Engineer: The target is an endolysin: MAINEQNRKAFLDTLAWSEIGKALLALSDDGYNVICGSTPWKPILFTSYADHPRRLIALNPTLSSTAAGRYQLLARYFDAYKKLLNLPDFSPASQDAIALQQIKERGALADIDAGRFDIAVGKVRNIWASLPGAGYGQRENKLEILRAQFAAAGGMLA

The starting design is an 84-residue minibinder: DDDDDNEEVNEAFEAKLDILYAEMEALLYELEDAGGNDPEIIKKILKQFGKIFKVLDEWAKKSKKGRKRLHYAKAFYKWFLANQ

Here is the predicted structure of the unmutated complex.
Amino acid sequence: MAINEQNRKAFLDTLAWSEIGKALLALSDDGYNVICGSTPWKPILFTSYADHPRRLIALNPTLSSTAAGRYQLLARYFDAYKKLLNLPDFSPASQDAIALQQIKERGALADIDAGRFDIAVGKVRNIWASLPGAGYGQRENKLEILRAQFAAAGGMLA
Amino acid sequence: DDDDDNEEVNEAFEAKLDILYAEMEALLYELEDAGGNDPEIIKKILKQFGKIFKVLDEWAKKSKKGRKRLHYAKAFYKWFLANQ
């Protein structure tokens, strides 16, 4: 029942670490202005939060993506969540609100609030390809590592 | 404008750097797997930065794209040193 804002912040920080990586987070606007396909040595950054950048990037011969921001949101999902949440832009606050809404839709907010990290990850793994068990054939982080990042970000484990 | 005259040059440097950064990425994963502080892997990474900067210093003399890539590589190198 009790909302745990510290745990929610720590969970979002962990998602950002998983999707963007420590170096690129430090070398960008905390991940909020990152376009997919970025690396620390070849960042692709956008400059305005007025809208999703909507750039289609060819990641490999068979995969293209519009993923952008701290939680790597697709342009079509931004359009849907902007309308649903009545958001004015793609600012850091709007990006966080969308990520929390996606987590809420998978029933994981209570798990995050209670410190049930592993359960929360399991419920949301289909949203973010870098999470363990996502199953999209992309690089996945180990659950043990993500749990350590959650604690390091100030998350309280159950 | 200025980049039109340099497209073949830029492609050649991009190809060299793609190889060097693929090797760097493998070294960074190896360091992570070893716990983040293995001095022998760190030495290999520093050598790899040397190879990368040699290419970028040459490219930066020839195009705006090279200068921008050099800028990002310097920022990443500075971050790497500060986080060891």

How does it sit?

Analyst: On binder helix 1, Tyr21, Glu25 and Leu28 lie against target Trp41, Tyr29 meets target Arg139, and Glu14 pairs with target Lys42. On helix 3, Arg69, Tyr72, Phe76 and Trp79 cover the target's Pro40–Pro43 loop and helical Lys22, Ala23 and Leu27. All structures and binding outcomes here are predictions, not measurements.

Engineer: Binder Tyr21 contacts target Trp41, and Glu32 grazes target Trp17. Is the p.Tyr21Leu, p.Glu32Tyr variant a stronger binder?

Analyst: No, it's predicted to be far weaker. Leu21 still meets Trp41, and Tyr32 touches target Trp17 and Ile145 and hydrogen-bonds to Asn141. Losing the ring at 21 may outweigh those additions.

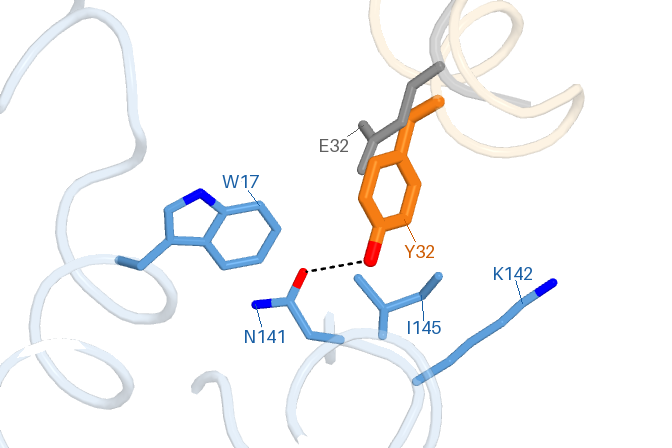
The p.Glu32Tyr change, old side chain gray and new orange, with target Trp17, Asn141, Lys142 and Ile145 in blue. Dashes in these pictures mark polar contacts in a single prediction; the text counts only contacts that most of the models share.

Engineer: Binder Tyr21 and Tyr72 rest on target Trp41 and Pro43, respectively. Does p.Tyr21Phe with p.Tyr72Asn bind better or worse?

Analyst: Better; predicted binding improves, and this becomes the parent sequence. Both new residues keep the same partners, so the contacts don't explain the gain.

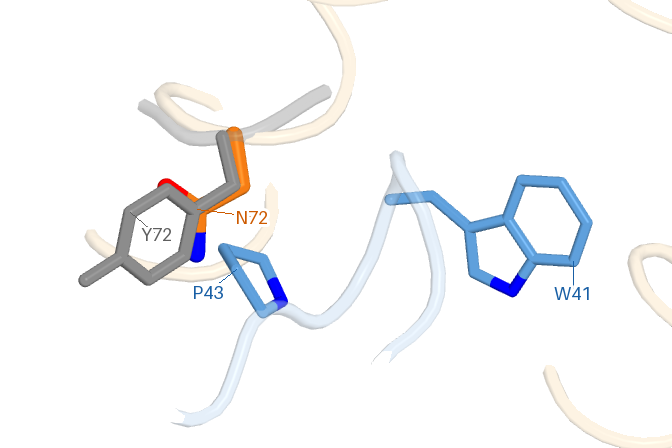
The p.Tyr72Asn change with target Trp41 and Pro43.

Engineer: Binder Phe21 contacts target Trp41, and Arg69 lies against target Lys42, also positive. Would p.Phe21Met with p.Arg69Gln raise or lower binding?

Analyst: Lower it sharply, the prediction says. Met21 keeps Trp41, but Gln69 only skims the loop and binder Glu25 loses Trp41. Flexible methionine may support tryptophan less well than a flat ring.

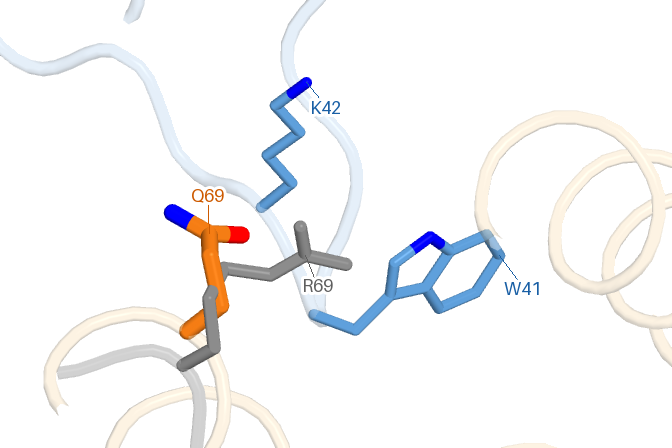
The p.Arg69Gln change with target Trp41 and Lys42.

Engineer: Binder Asp33 forms a salt bridge with target Arg139, while Arg69 meets target Lys42. Should I prioritize p.Asp33Gln with p.Arg69Gln?

Analyst: No, computed binding falls. Gln33 hydrogen-bonds to target Asn141 and the Lys142 backbone, and Gln69 to the target's Trp41 backbone. These bonds apparently don't repay the lost contacts.

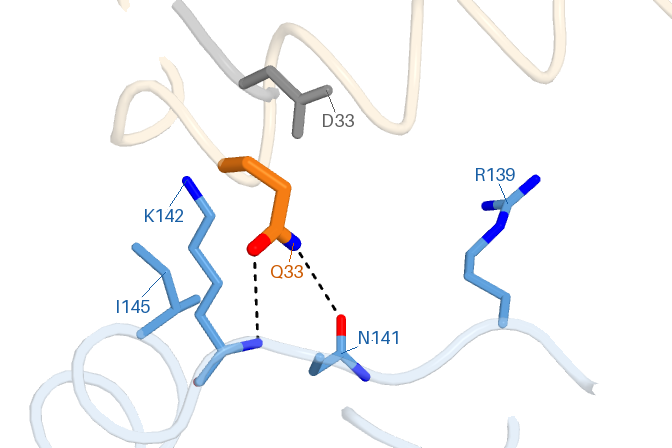
The p.Asp33Gln change with target Arg139, Asn141, Lys142 and Ile145.

Engineer: Back at binder Phe21 and Arg69, on target Trp41 and Lys42, is p.Phe21Met with p.Arg69Lys stronger?

Analyst: No, it's predicted to be much weaker. The binder can't be placed reliably in this trial, so contacts offer no explanation.

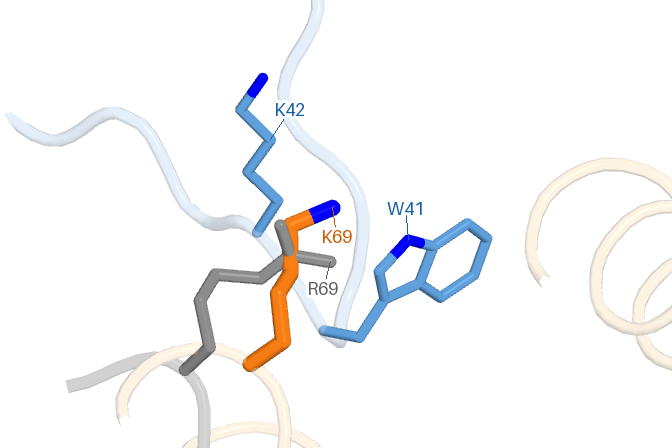
The p.Arg69Lys change with target Trp41 and Lys42.

Engineer: Binder Phe21 touches target Trp41, and Phe76 spans target Ala23, Leu27, Pro40 and Trp41. If I order p.Phe21Val with p.Phe76Leu, is binding better or worse?

Analyst: Far worse, as modelled. Val21 keeps Trp41, Leu76 loses Ala23, and binder Glu25, Leu28 and Tyr29 lose contacts as other residues meet Trp41. The smaller side chains probably let the interface shift.

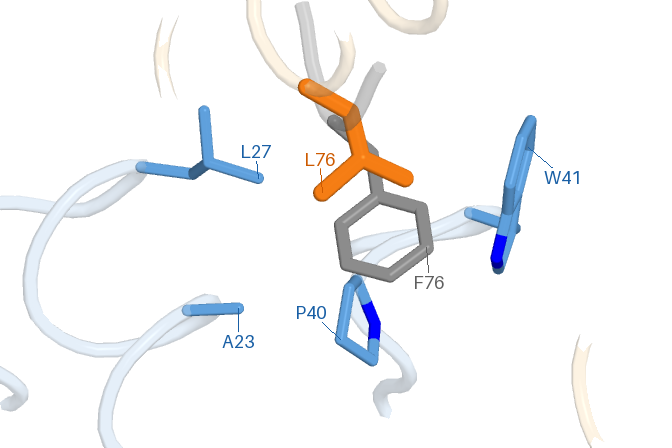
The p.Phe76Leu change with target Ala23, Leu27, Pro40 and Trp41.

Engineer: Binder Glu25 leans on target Trp41, and Asn72 on target Pro43. Would p.Glu25Asp with p.Asn72Leu raise or lower binding?

Analyst: It's expected to lower it greatly. Both contacts persist, but binder Asp33 loses its bridge to target Arg139. The shorter aspartate might alter how helix 1 sits, though either change could be responsible.

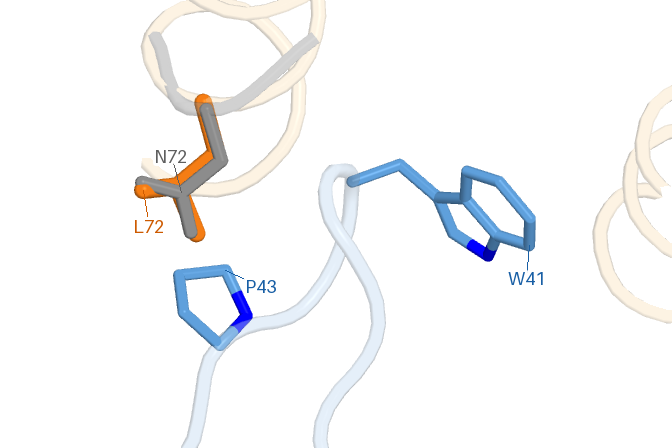
The p.Asn72Leu change with target Trp41 and Pro43.

Engineer: Binder Glu32 pairs with target Arg139, and Asn83 brushes target Lys22. Should I prioritize p.Glu32Ser with p.Asn83Asp?

Analyst: No particular reason; predicted binding is about unchanged, so the parent sequence stays. Ser32 hardly reaches the target, while Asp83 bridges to Lys22. One salt bridge may offset the loss of another.

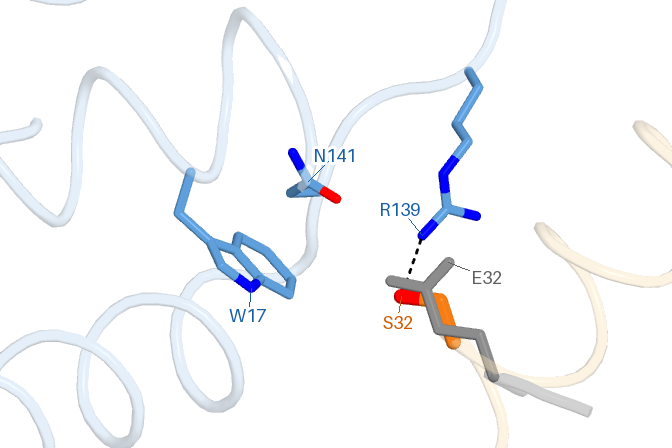
The p.Glu32Ser change with target Trp17, Arg139 and Asn141.

Engineer: With binder Glu25 on target Trp41 and Asn83 just reaching target Lys22, is p.Glu25Asp with p.Asn83Ile stronger?

Analyst: No, far weaker by prediction. Ile83 makes little contact. Asp25 now bridges to target Arg139 in place of binder Asp33, and binder Leu28 leaves Trp41. Again, shortening residue 25 may unsettle helix 1.

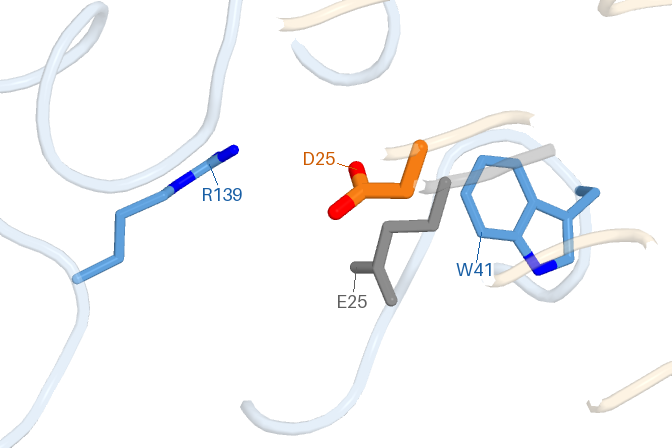
The p.Glu25Asp change with target Trp41 and Arg139.

Engineer: Binder Glu32 and Arg69 meet target Arg139 and Lys42. Does p.Glu32His with p.Arg69Ile bind better or worse?

Analyst: Worse; computed binding drops steeply. His32 touches target Trp17 and hydrogen-bonds to Asn141, while Ile69 only grazes target Trp41. Giving up both original partners is a plausible cause.

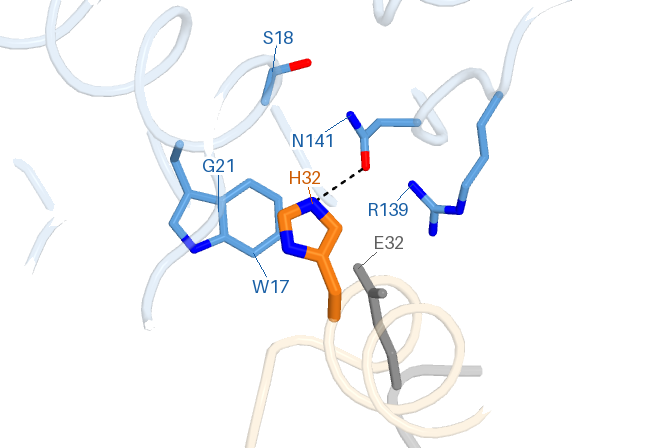
The p.Glu32His change with target Trp17, Arg139 and Asn141.

Engineer: Binder Phe21 sits against target Trp41, and Met24 has no consistent partner. Would p.Phe21Tyr with p.Met24Leu raise or lower binding?

Analyst: Neither; expected binding is similar, and the parent sequence stays. Tyr21 keeps Trp41, which Leu24 just brushes. Either aromatic ring seems acceptable at 21.

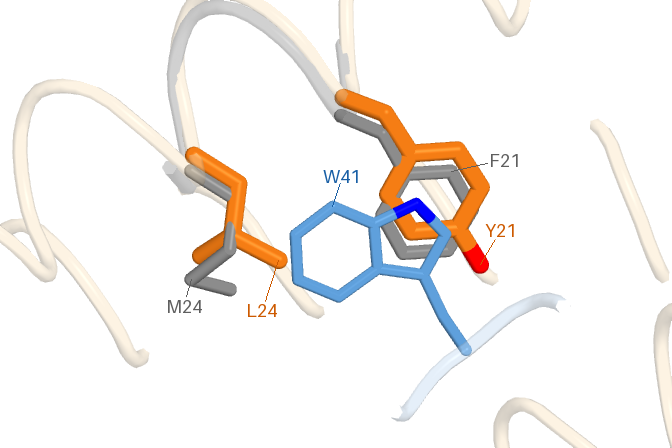
The p.Phe21Tyr and p.Met24Leu changes with target Trp41.

Engineer: In the parent sequence, Glu14 only skims target Lys42, while Arg69 lies against it. Should I prioritize p.Glu14Ala with p.Arg69Lys?

Analyst: No, predicted binding falls a long way. Ala14 has no lasting contact, and Lys69 stays near Lys42 without nestling against it. It may keep arginine's repulsion without its fit, with less negative charge nearby to compensate.

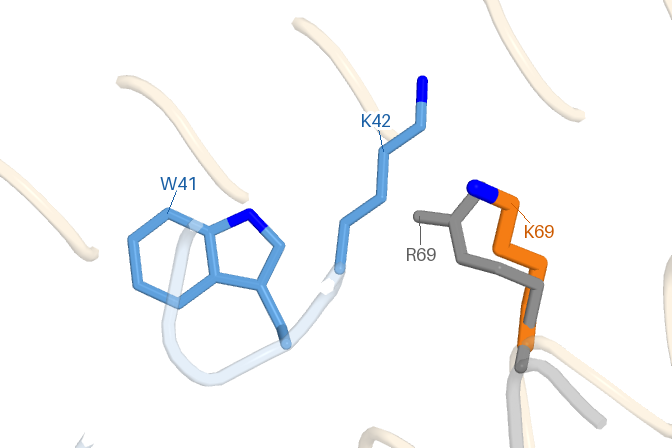
The p.Arg69Lys change beside target Trp41 and Lys42.

Engineer: Starting from binder Glu32 on target Arg139 and Arg69 on target Lys42, is p.Glu32Gln with p.Arg69Asp stronger?

Analyst: No, it's modelled to bind about as well, and isn't kept. Gln32 touches target Trp17 and hydrogen-bonds to Asn141. Asp69 forms a salt bridge with Lys42, perhaps balancing the one lost at Arg139.

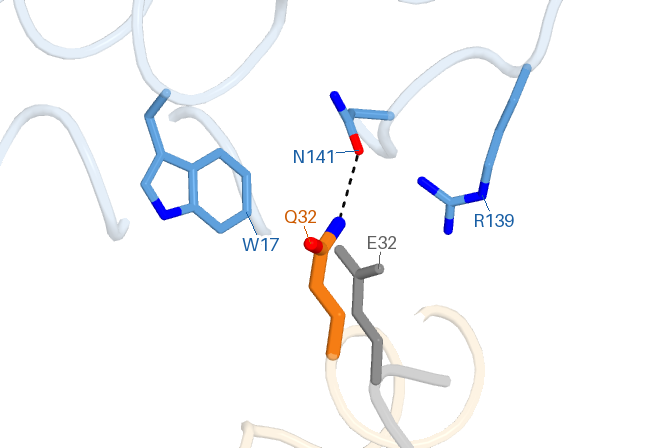
The p.Glu32Gln change with target Trp17, Arg139 and Asn141.

Engineer: Binder Met24 lacks a stable contact, and Ala75 scarcely reaches target Leu27. Does p.Met24Leu with p.Ala75Arg bind better or worse?

Analyst: Better; predicted binding improves, and both changes enter the parent sequence. Leu24 grazes target Trp41, while Arg75 lies along Leu27 and hydrogen-bonds to its backbone. Arginine's reach may help, though this trial doesn't isolate it.

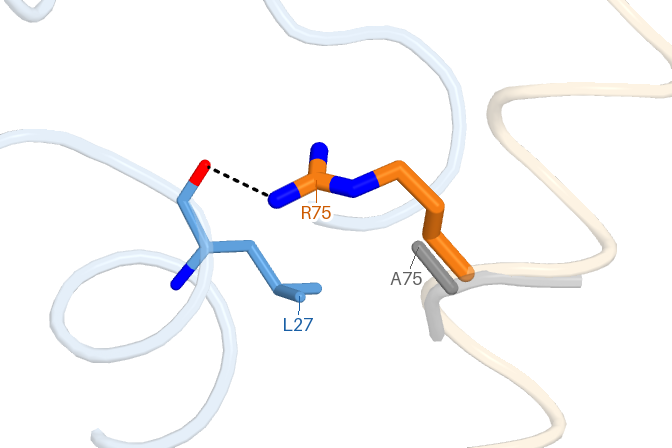
The p.Ala75Arg change with target Leu27.

Engineer: Binder Tyr29 rests on target Arg139, and Arg69 on target Lys42. Would p.Tyr29Glu with p.Arg69Ile raise or lower binding?

Analyst: Lower it greatly, by prediction. Glu29 gains a salt bridge to Arg139, but Ile69 only skims target Trp41, binder Leu28 loses Trp41, and Arg75 loses its hydrogen bond. Those losses probably outweigh the bridge.

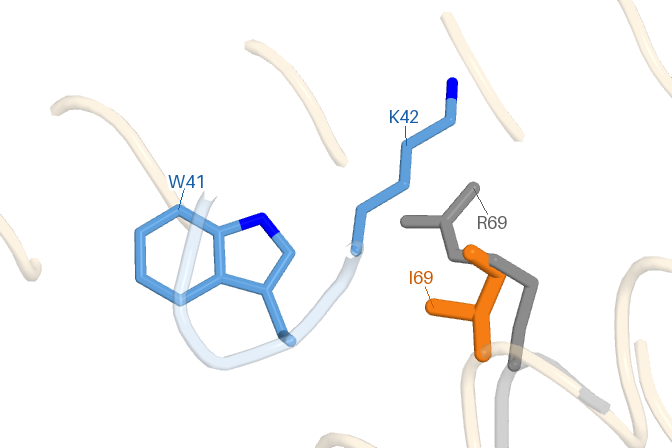
The p.Arg69Ile change with target Trp41 and Lys42.

Engineer: Which design comes out best?

Analyst: The one carrying p.Tyr21Phe, p.Met24Leu, p.Tyr72Asn and p.Ala75Arg. It's predicted to bind far better than the start, with a confidently modelled interface: DDDDDNEEVNEAFEAKLDILFAELEALLYELEDAGGNDPEIIKKILKQFGKIFKVLDEWAKKSKKGRKRLHNAKRFYKWFLANQ

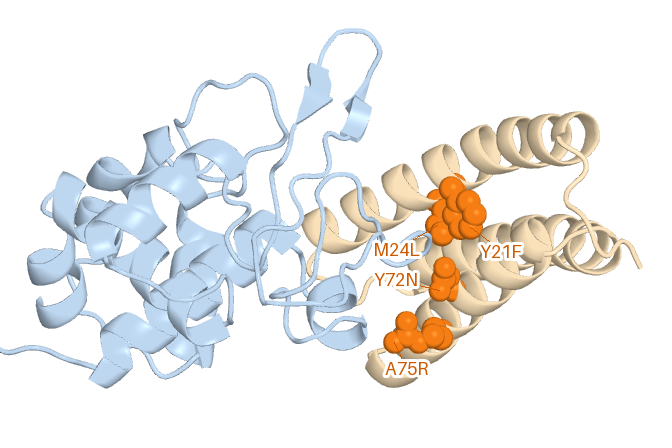
The final complex, target pale blue and binder pale orange, with side chains that differ from the start as orange spheres.

Engineer: What does this target want from a binder?

Analyst: The predictions favor surrounding target Trp41 with an aromatic ring at binder position 21, plus Glu25, Leu28 and Phe76. Binder Phe76 and Trp79 give the target helix broad hydrophobic cover, long Arg75 reaches its backbone, and small, polar Asn72 sits on target Pro43. Binder Tyr29 and Glu32 engage target Arg139, though position 32 can vary when a salt bridge appears elsewhere. Opposite target Lys42, they favor arginine at 69, or possibly aspartate.

They disfavor designs with nonaromatic residues at 21, aspartate at 25, leucine at 72 or 76, or glutamine, lysine or isoleucine at 69, even when new contacts form. Since the changes come in pairs, each single-position preference remains an inference.